The binder covers a mixed surface on a YbjN domain-containing protein from Rhodopirellula baltica. Helices supply a patch of aromatic and aliphatic side chains with acidic residues at its rim, and beside it lie a loop histidine and an exposed strand. The binder, a helical minibinder of 81 residues, starts with its first helix across the patch and the beginning of its second helix against the strand.

Target sequence: MEPFVPAIWNVLHDGGIQRIEGTIPGDIHVHVSIEYLRERFGDEGDTIIVTLFDCDVFSHRLNNAEHAVSDLTAIANESLTILSTEMEGPLCRVFTGVGVLEVRCDGGAISLDSGRNVSLEELISVAEAYLDEWELRSKSSR

Starting binder sequence: SIEEVNEQVEDDLNFMMIRFALDPNLGKIIREFYEESGYEDRVEEFYEEHGGDFTEEEFDEFYDDLMDDLFDELEEAVEEQ

Co-folded model of the target and the binder:
């Protein structure tokens, strides 16, 4: 897995997984709702889409569950929140607070639900600009 | 409550960790950081020193200092990777 796939998930911190399309094995499209970040791109839309290429693992296990769930619709219905990542060899583990989403794939890409492609560098830049503004508001409210 | 303050600390710090998004093991770093930071002890100490009765200004000053310290410590933890 290319190292930037975990970075995509990390930048989407606090994002909600709304919809997952695709097949396992195959390409997966994860629609992430993350208003504070999405709105900064300026075009119409509500979600950022993570495309994962040639996934052979995509499953979620709730904390304390014995078995993971691989049915994409069932995972999407959990309305999971993206927190952070940890790599276990080629396996990307995405922490969701209520469990762990495990992903193994050959790469990823970012787009907006408007159809616009976005580079990881652009996504990070937008997120950092928001963080800069957020920090100023927090300190100036004193 | 102490529980509400501890939750706020983690929410704010988790949000700021986006600055380290390129680290593929950010989740592990954050988890280990929370276990080792002792931030809960500092929150409890603040409450004990004030008997649970403090002004908004006293809390805000404490909170700002705590978050500045925690972010600096987190930054060091990431850089040592």
């Amino acid at each position: 897995m290319e190292p930037f796939v975990p970075a995509i998930w990390n930048v989407l911190h606090d994002g909600g997984i709304q919809r997952i399309e695709g097949t396992i094995p195959g390409d997966i499209h994860v629609h992430v709702s993350i208003e504070y970040l999405r709105e900064r791109f300026g075009d119409e839309g509500d979600t950022i889409i993570v495309t994962l290429f040639d996934c052979d693992v995509f499953s979620h296990r709730l904390n304390n569950a014995e078995h993971a769930v691989s049915d994409l619709t069932a995972i999407a219905n959990e309305s999971l929140t993206i927190l952070s990542t940890e790599m276990e060899g080629p396996l990307c583990r995405v922490f969701t607070g209520v469990g762990v989403l495990e992903v193994r794939c050959d790469g990823g890409a970012i787009s907006l639900d408007s159809g616009r492609n976005v580079s990881l560098e652009e996504l990070i830049s937008v997120a950092e600009a928001y963080l800069d503004e957020w920090e100023l508001r927090s300190k100036s409210s004193r | 409550s102490i529980e509400e303050v501890n939750e706020q600390v983690e929410d704010d710090l988790n949000f700021m960790m986006i600055r380290f998004a390129l680290d593929p093991n950010l989740g592990k770093i954050i988890r280990e950081f929370y276990e080792e930071s002792g931030y809960e002890d500092r929150v409890e100490e603040f409450y004990e020193e004030h008997g649970g009765d403090f002004t908004e200004e006293e809390f805000d000053e404490f909170y700002d200092d705590l978050m500045d310290d925690l972010f600096d410590e987190l930054e060091e933890a990431v850089e040592e990777q």

Every structure and every effect on binding described here comes from computation, with no experiment behind it. All substitutions are in the binder, and each round is built on and compared with the running best.

## Round 1

Q: What do p.Asn14Gln, p.Phe15Met and p.Met17Leu in helix 1 do together with p.Lys28Arg in helix 2?

A: They are predicted to stabilize the complex, and all four enter the running best. Binder Asn14 only rests against target His13, whereas the longer Gln14 hydrogen-bonds to it and reaches target Asp14. Binder Met15 keeps the phenylalanine's contacts with target Tyr36, Tyr130 and Trp134, though not Leu131. Binder Leu17 adds packing on target His13, and binder Arg28 forms a salt bridge with target Glu86, which the lysine only grazes. The binder also shifts and loses its backbone hydrogen bonds to target Asn10, so no single substitution can take the credit.

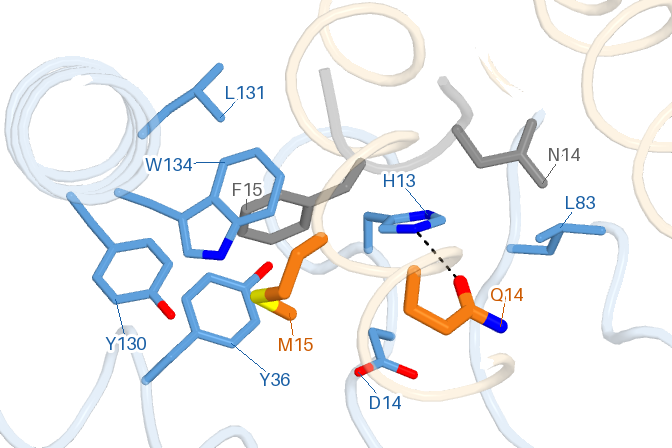
Binder p.Phe15Met and p.Asn14Gln near target His13, Asp14, Tyr36 and Trp134, with old side chains gray, new ones orange and target residues blue. Only one of the repeated predictions is pictured each time, with dashes for its possible hydrogen bonds; the discussion ignores those that don't recur across predictions.

## Round 2

Q: How does the design fare with p.Gln14Thr, p.Leu17Asp and p.Leu22Glu in helix 1, plus p.Arg31Lys in helix 2?

A: The modelled interaction gets much weaker, and no reliable placement emerges. In the running best, binder Gln14 and Leu17 meet target His13, binder Leu22 lies on target Val11, and binder Arg31 engages target Asn63 and Phe95. Replacing two leucines with acids plausibly spoils nonpolar packing, but the four effects cannot be separated.

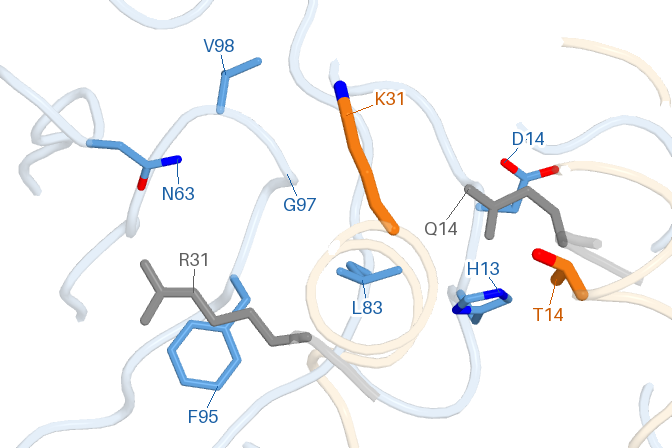
Binder p.Arg31Lys and p.Gln14Thr, laid onto the earlier pose, with target His13, Asp14, Asn63 and Phe95.

## Round 3

Q: What follows from p.Ile18Val and p.Leu22Phe in helix 1, p.Arg28Glu in helix 2 and p.Asp68Met in helix 4?

A: The predicted effect is strongly negative, leaving the binder's position uncertain. Binder Glu28 would bring a negative charge toward target Glu86, the arginine's former partner, and binder Phe22 might crowd target Val11. Binder Val18 shortens a side chain that touches target His13 and Tyr36, while binder Asp68 has no lasting contact to lose. Any blame is conjecture.

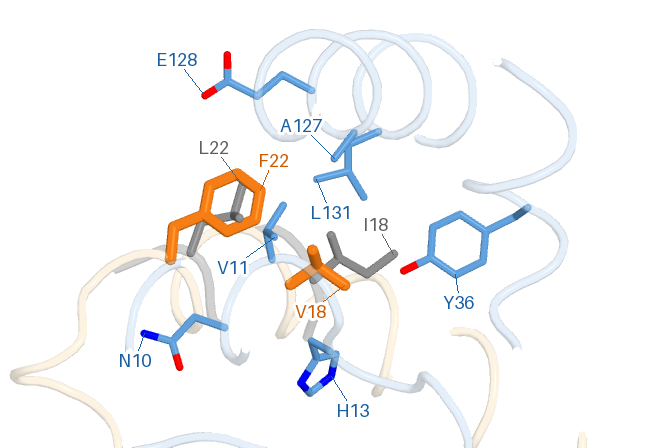
Binder p.Leu22Phe and p.Ile18Val with target Val11, His13, Tyr36 and Leu131.

## Round 4

Q: What does p.Leu26Ser do in the loop between helices 1 and 2?

A: It is predicted to destabilize the complex. Binder Leu26 has no persistent target contact, and the serine gains a hydrogen bond to target Asn10. The binder moves, however, and although helix 1 finds new packing, binder Gln14 loses its hydrogen bonds to target His13 and its contact with target Asp14. That loss may outweigh the gains.

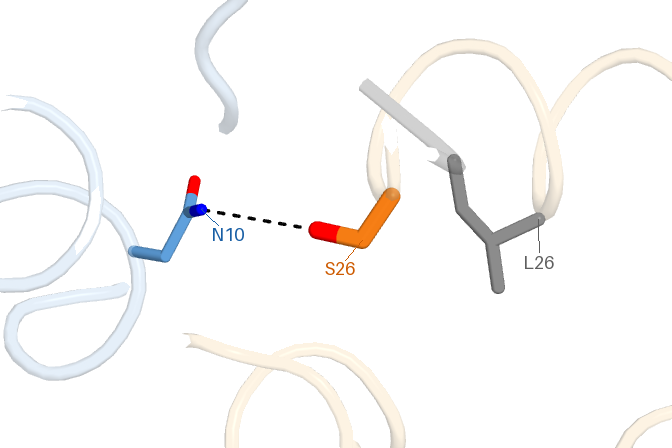
Binder p.Leu26Ser beside target Asn10.

## Round 5

Q: How does p.Asp11Tyr, in helix 1, affect the complex?

A: The modelled interaction gets weaker. Neither side chain at binder position 11 holds a steady target contact, so the cause seems indirect. The pose shifts, bringing binder Met16 onto target Leu131 and Glu135 but separating binder Gln14, Leu17 and Ile18 from target Asp14, His13 and Tyr36, respectively.

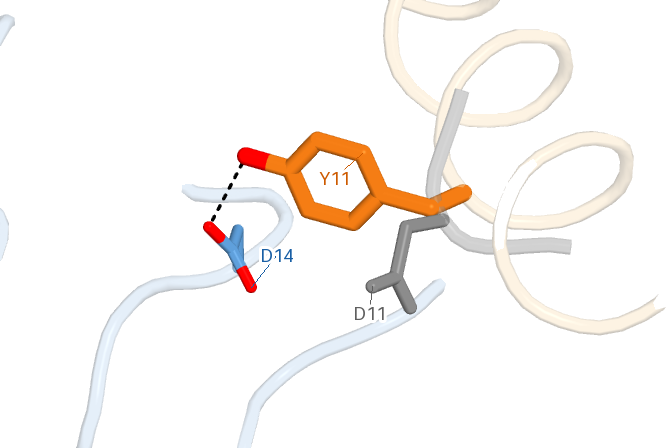
Binder p.Asp11Tyr near target Asp14, with the old binder laid onto the new pose.

## Round 6

Q: What happens when p.Leu22Glu in helix 1 joins p.Gly27Arg, p.Arg28Val and p.Glu35Lys in helix 2?

A: The set is predicted to destabilize the complex severely, and the binder has no dependable pose. The backbone of binder Gly27 hydrogen-bonds to target Ser84, a close approach that may leave no room for arginine. Binder Glu22 again puts a charge where leucine meets target Val11, and binder Val28 cannot form a salt bridge with target Glu86. Binder Glu35 is only marginally at the interface.

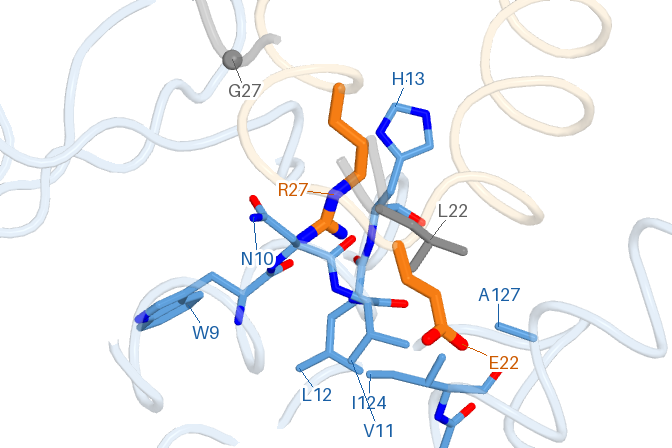
Binder p.Gly27Arg and p.Leu22Glu, laid onto the earlier pose, with target Asn10, Val11 and Ile124.

## Round 7

Q: What comes of pairing p.Gln14Asn with p.Leu17Ser in helix 1?

A: The predicted effect is sharply negative, with no trustworthy docking arrangement. Both original side chains contact target His13. Asparagine keeps the amide of binder Gln14 but is one carbon shorter, and serine removes the nonpolar bulk of binder Leu17. Lost reach, lost packing or the lower helix propensity of both replacements could be responsible.

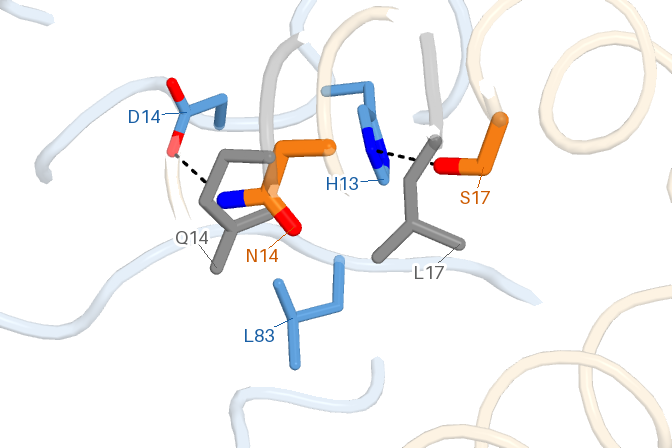
Binder p.Gln14Asn and p.Leu17Ser with target His13, Asp14 and Leu83.

## Round 8

Q: What is the effect of p.Asn6Phe, early in helix 1?

A: The modelled interaction is essentially unchanged, and the substitution is not kept. Binder position 6 makes no sustained target contact with either residue, so the aromatic ring apparently has nothing to engage.

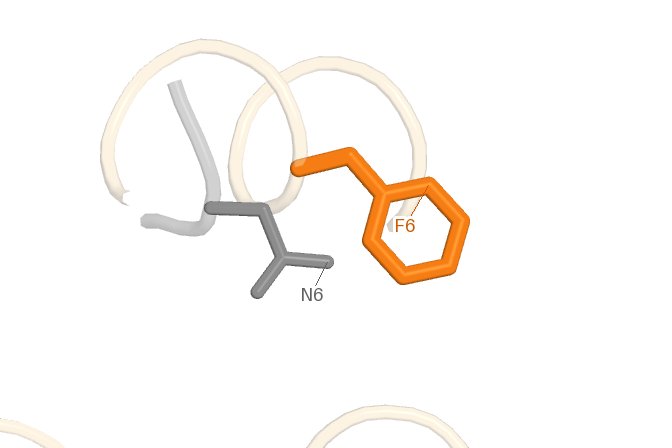
Binder p.Asn6Phe, with no target residue near enough to be drawn.

## Round 9

Q: How does the complex respond to p.Ile30Val in helix 2?

A: The predicted effect is positive, and Val30 joins the running best. Binder Ile30 rests on target Leu83 and Ser84, while valine, one carbon smaller, touches only Ser84. Elsewhere, binder Gln14 gains a hydrogen bond to target Asp14, although binder Glu10 also comes near that like charge. The smaller side chain may let the binder settle more closely.

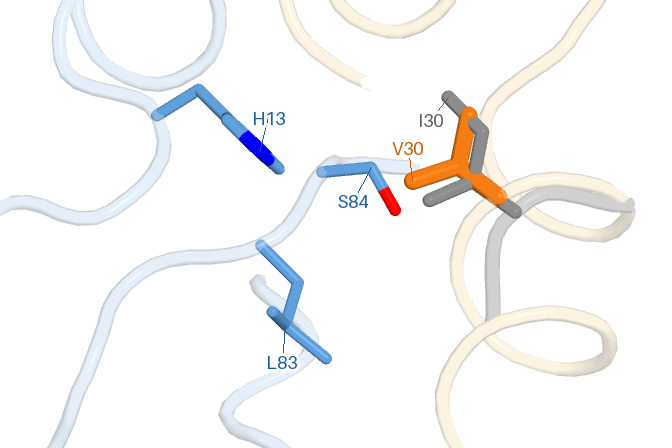
Binder p.Ile30Val with target His13, Leu83 and Ser84.

## Round 10

Q: What do p.Asp11Tyr and p.Ile18Ala do together in helix 1?

A: The pair is predicted to stabilize the complex, and both are carried forward. Binder Ala18 keeps the isoleucine's contacts with target His13 and Leu131 but gives up Tyr36 and Tyr130. Binder Tyr11 hydrogen-bonds to target Tyr130, where the aspartate had no steady partner. Binder Asp12 gains a hydrogen bond to target Trp134 and binder Met15 reaches target Leu131, while binder Leu17 eases away from target His13. Since Tyr11 alone was unfavorable in round 5, its value may depend on the smaller residues now at binder positions 18 and 30.

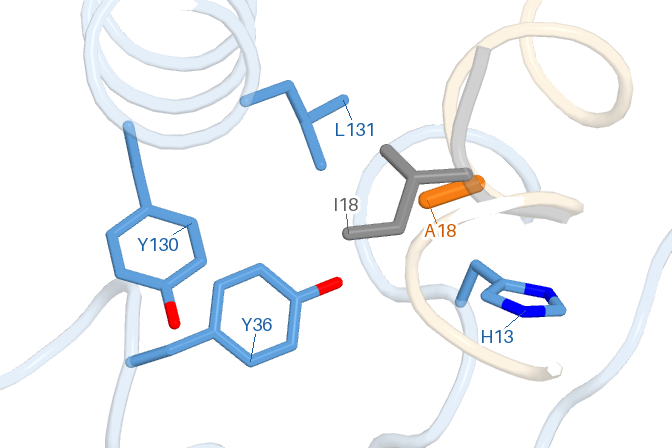
Binder p.Ile18Ala with target His13, Tyr36, Tyr130 and Leu131.

## Round 11

Q: What does p.Arg28Pro do near the start of helix 2?

A: The predicted effect is about neutral, so Arg28 stays. Proline gives up the salt bridge to target Glu86, but it also removes a positive charge near target Arg93 and packs against target Glu86 and Phe95. These changes may cancel, and a helix's first turn often tolerates proline.

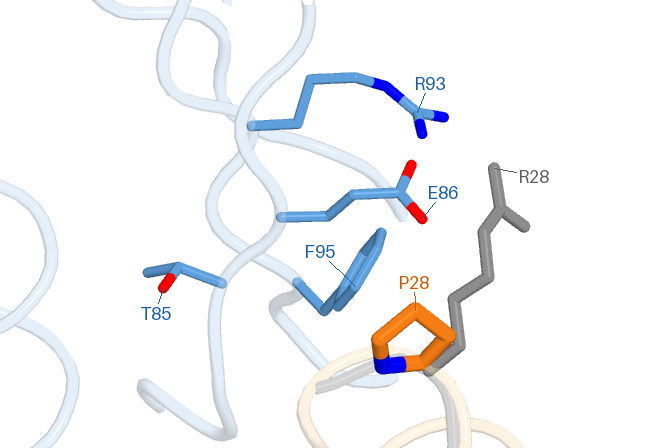
Binder p.Arg28Pro with target Glu86, Arg93 and Phe95.

## Round 12

Q: How do p.Met15Lys and p.Leu17His, both in helix 1, fare?

A: The modelled interaction gets far weaker, and the binder cannot be placed with confidence. Binder Met15 nestles among target Asp14, Tyr36, Tyr130, Leu131 and Trp134, a largely nonpolar site where burying a lysine charge should be costly. Binder Leu17 now only brushes target His13, making Lys15 the likelier cause, though it is not tested alone.

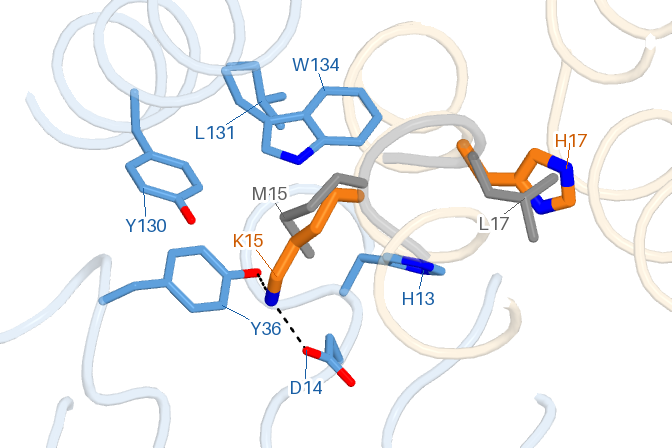
Binder p.Met15Lys and p.Leu17His with target His13, Tyr36, Tyr130, Leu131 and Trp134.

## Round 13

Q: What results from the neighboring helix 1 substitutions p.Gln14Arg and p.Met15Val?

A: They are predicted to destabilize the complex greatly. Binder Arg14 gains a salt bridge with target Asp14 and keeps the backbone hydrogen bond to target His13, but loses the glutamine's side-chain bond to that histidine. Short, branched binder Val15 retains only target Trp134 of the methionine's partners. The hydrogen bonds from binder Tyr11 and Asp12 also vanish. The salt bridge apparently cannot offset these losses.

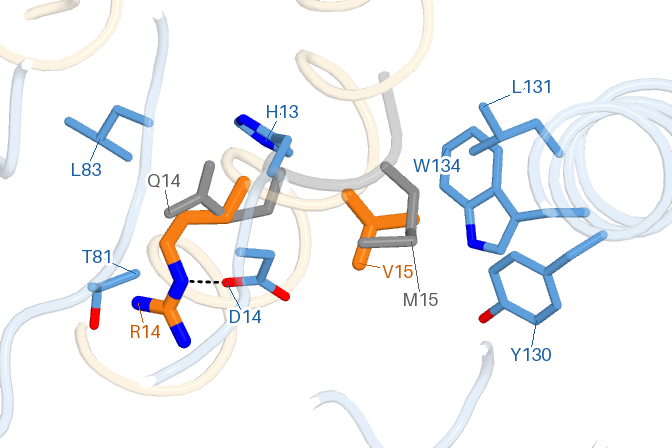
Binder p.Gln14Arg and p.Met15Val with target His13, Asp14, Tyr130 and Trp134.

## Round 14

Q: What about p.Leu17Met in helix 1, p.Gly27Leu and p.Arg31Asn in helix 2, and p.Asp64Pro in helix 4?

A: The predicted effect is heavily negative, and no convincing pose is found. Binder Leu27 adds bulk where glycine approaches target Ser84, and binder Asn31 may be too short to reach target Asn63 and Phe95. Binder Pro64 removes a salt bridge to target Arg142 and could distort its helix. Binder Met17 looks the mildest change, but none is isolated.

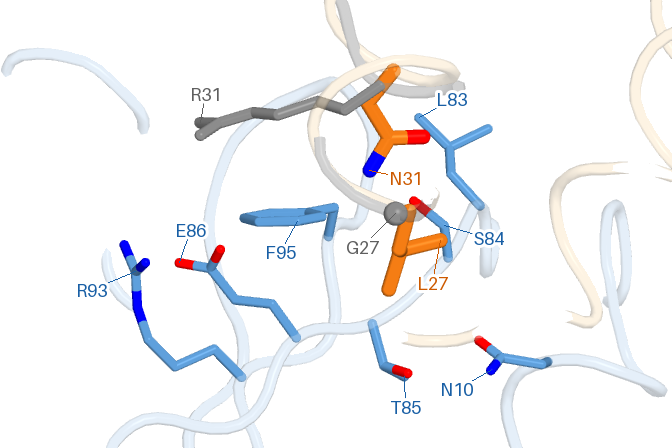
Binder p.Arg31Asn and p.Gly27Leu, laid onto the earlier pose, with target Ser84, Arg93 and Phe95.

## Round 15

Q: What is the outcome of p.Arg19Phe in helix 1 with p.Tyr34Phe in helix 2?

A: The modelled interaction weakens drastically. Binder Arg19 lies on target Leu131 and forms salt bridges with target Asp132 and Glu135. Phenylalanine packs on target Leu131, Trp134 and Glu135 but cannot pair with the charges. Binder Phe34 contacts target Leu83 just as the tyrosine does, so the lost salt bridges are the more probable explanation.

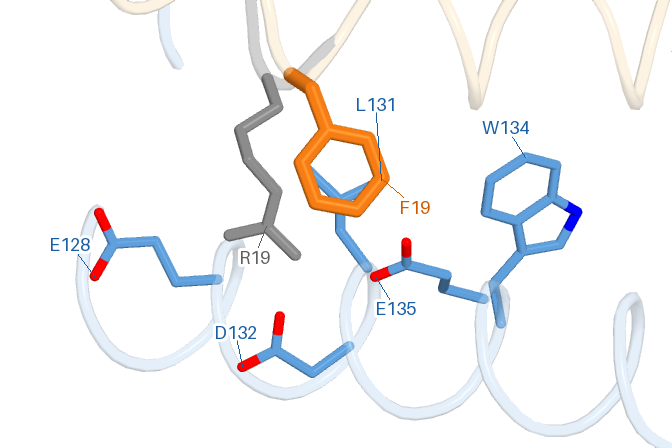
Binder p.Arg19Phe with target Leu131, Asp132, Trp134 and Glu135.

## Round 16

Q: What do p.Tyr11Arg, p.Asp12Glu and p.Leu22Met in helix 1 do alongside p.Pro24Tyr in the following loop?

A: Together they are predicted to destabilize the complex. Binder Met22 extends beyond target Val11 to Ile124, Ala127 and Glu128, and binder Tyr24 reaches target Glu2, Pro3, Pro6 and Met87, which the proline does not. However, binder Arg11 trades the hydrogen bond to target Tyr130 for a salt bridge with target Asp14. Binder Glu12 loses the bond to target Trp134, and binder Gln14 its bond to target Asp14. Added peripheral packing seems not to repay these central losses.

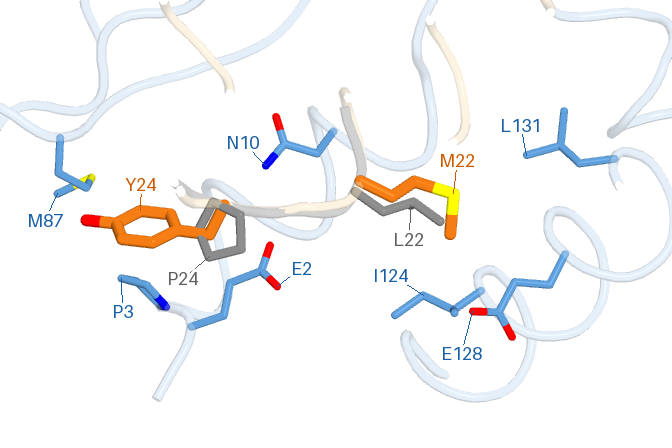
Binder p.Pro24Tyr and p.Leu22Met with target Glu2, Pro3, Met87, Ile124 and Glu128.

## What the target wants

The overall best is the round 10 design, carrying p.Asp11Tyr, p.Asn14Gln, p.Phe15Met, p.Met17Leu, p.Ile18Ala, p.Lys28Arg and p.Ile30Val. Its interface is modelled with confidence, and its predicted interaction is far stronger than the starting binder's.

Final binder sequence: SIEEVNEQVEYDLQMMLARFALDPNLGRIVREFYEESGYEDRVEEFYEEHGGDFTEEEFDEFYDDLMDDLFDELEEAVEEQ

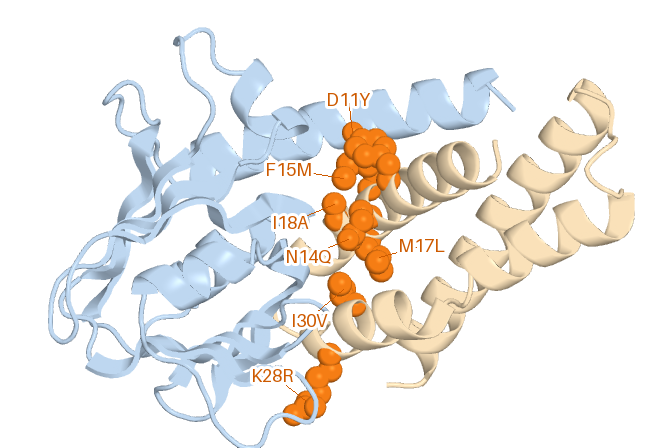
The whole final complex, with the target pale blue, the binder pale orange and side chains that differ from the start as orange spheres.

The predictions favor an interface carried by binder helix 1, though many of these preferences are inferred from combined substitutions. Position 15 suits a long, nonpolar methionine in the target's aromatic patch, and position 14 a glutamine bonding to target His13 and Asp14. Binder Tyr11 and Asp12 supply hydrogen bonds to target Tyr130 and Trp134, with a small residue at 18 alongside. Position 19 calls for a positive charge facing target Asp132 and Glu135, and 22 for an aliphatic side chain on target Val11.

In binder helix 2, the models favor glycine at 27 and valine at 30 against target Ser84, and retain arginine at 31. Position 28 accepts arginine or proline. They argue against charged or short residues at binder position 15, acid at 22, bulk at 27, and new contacts gained at the expense of the central hydrogen bonds.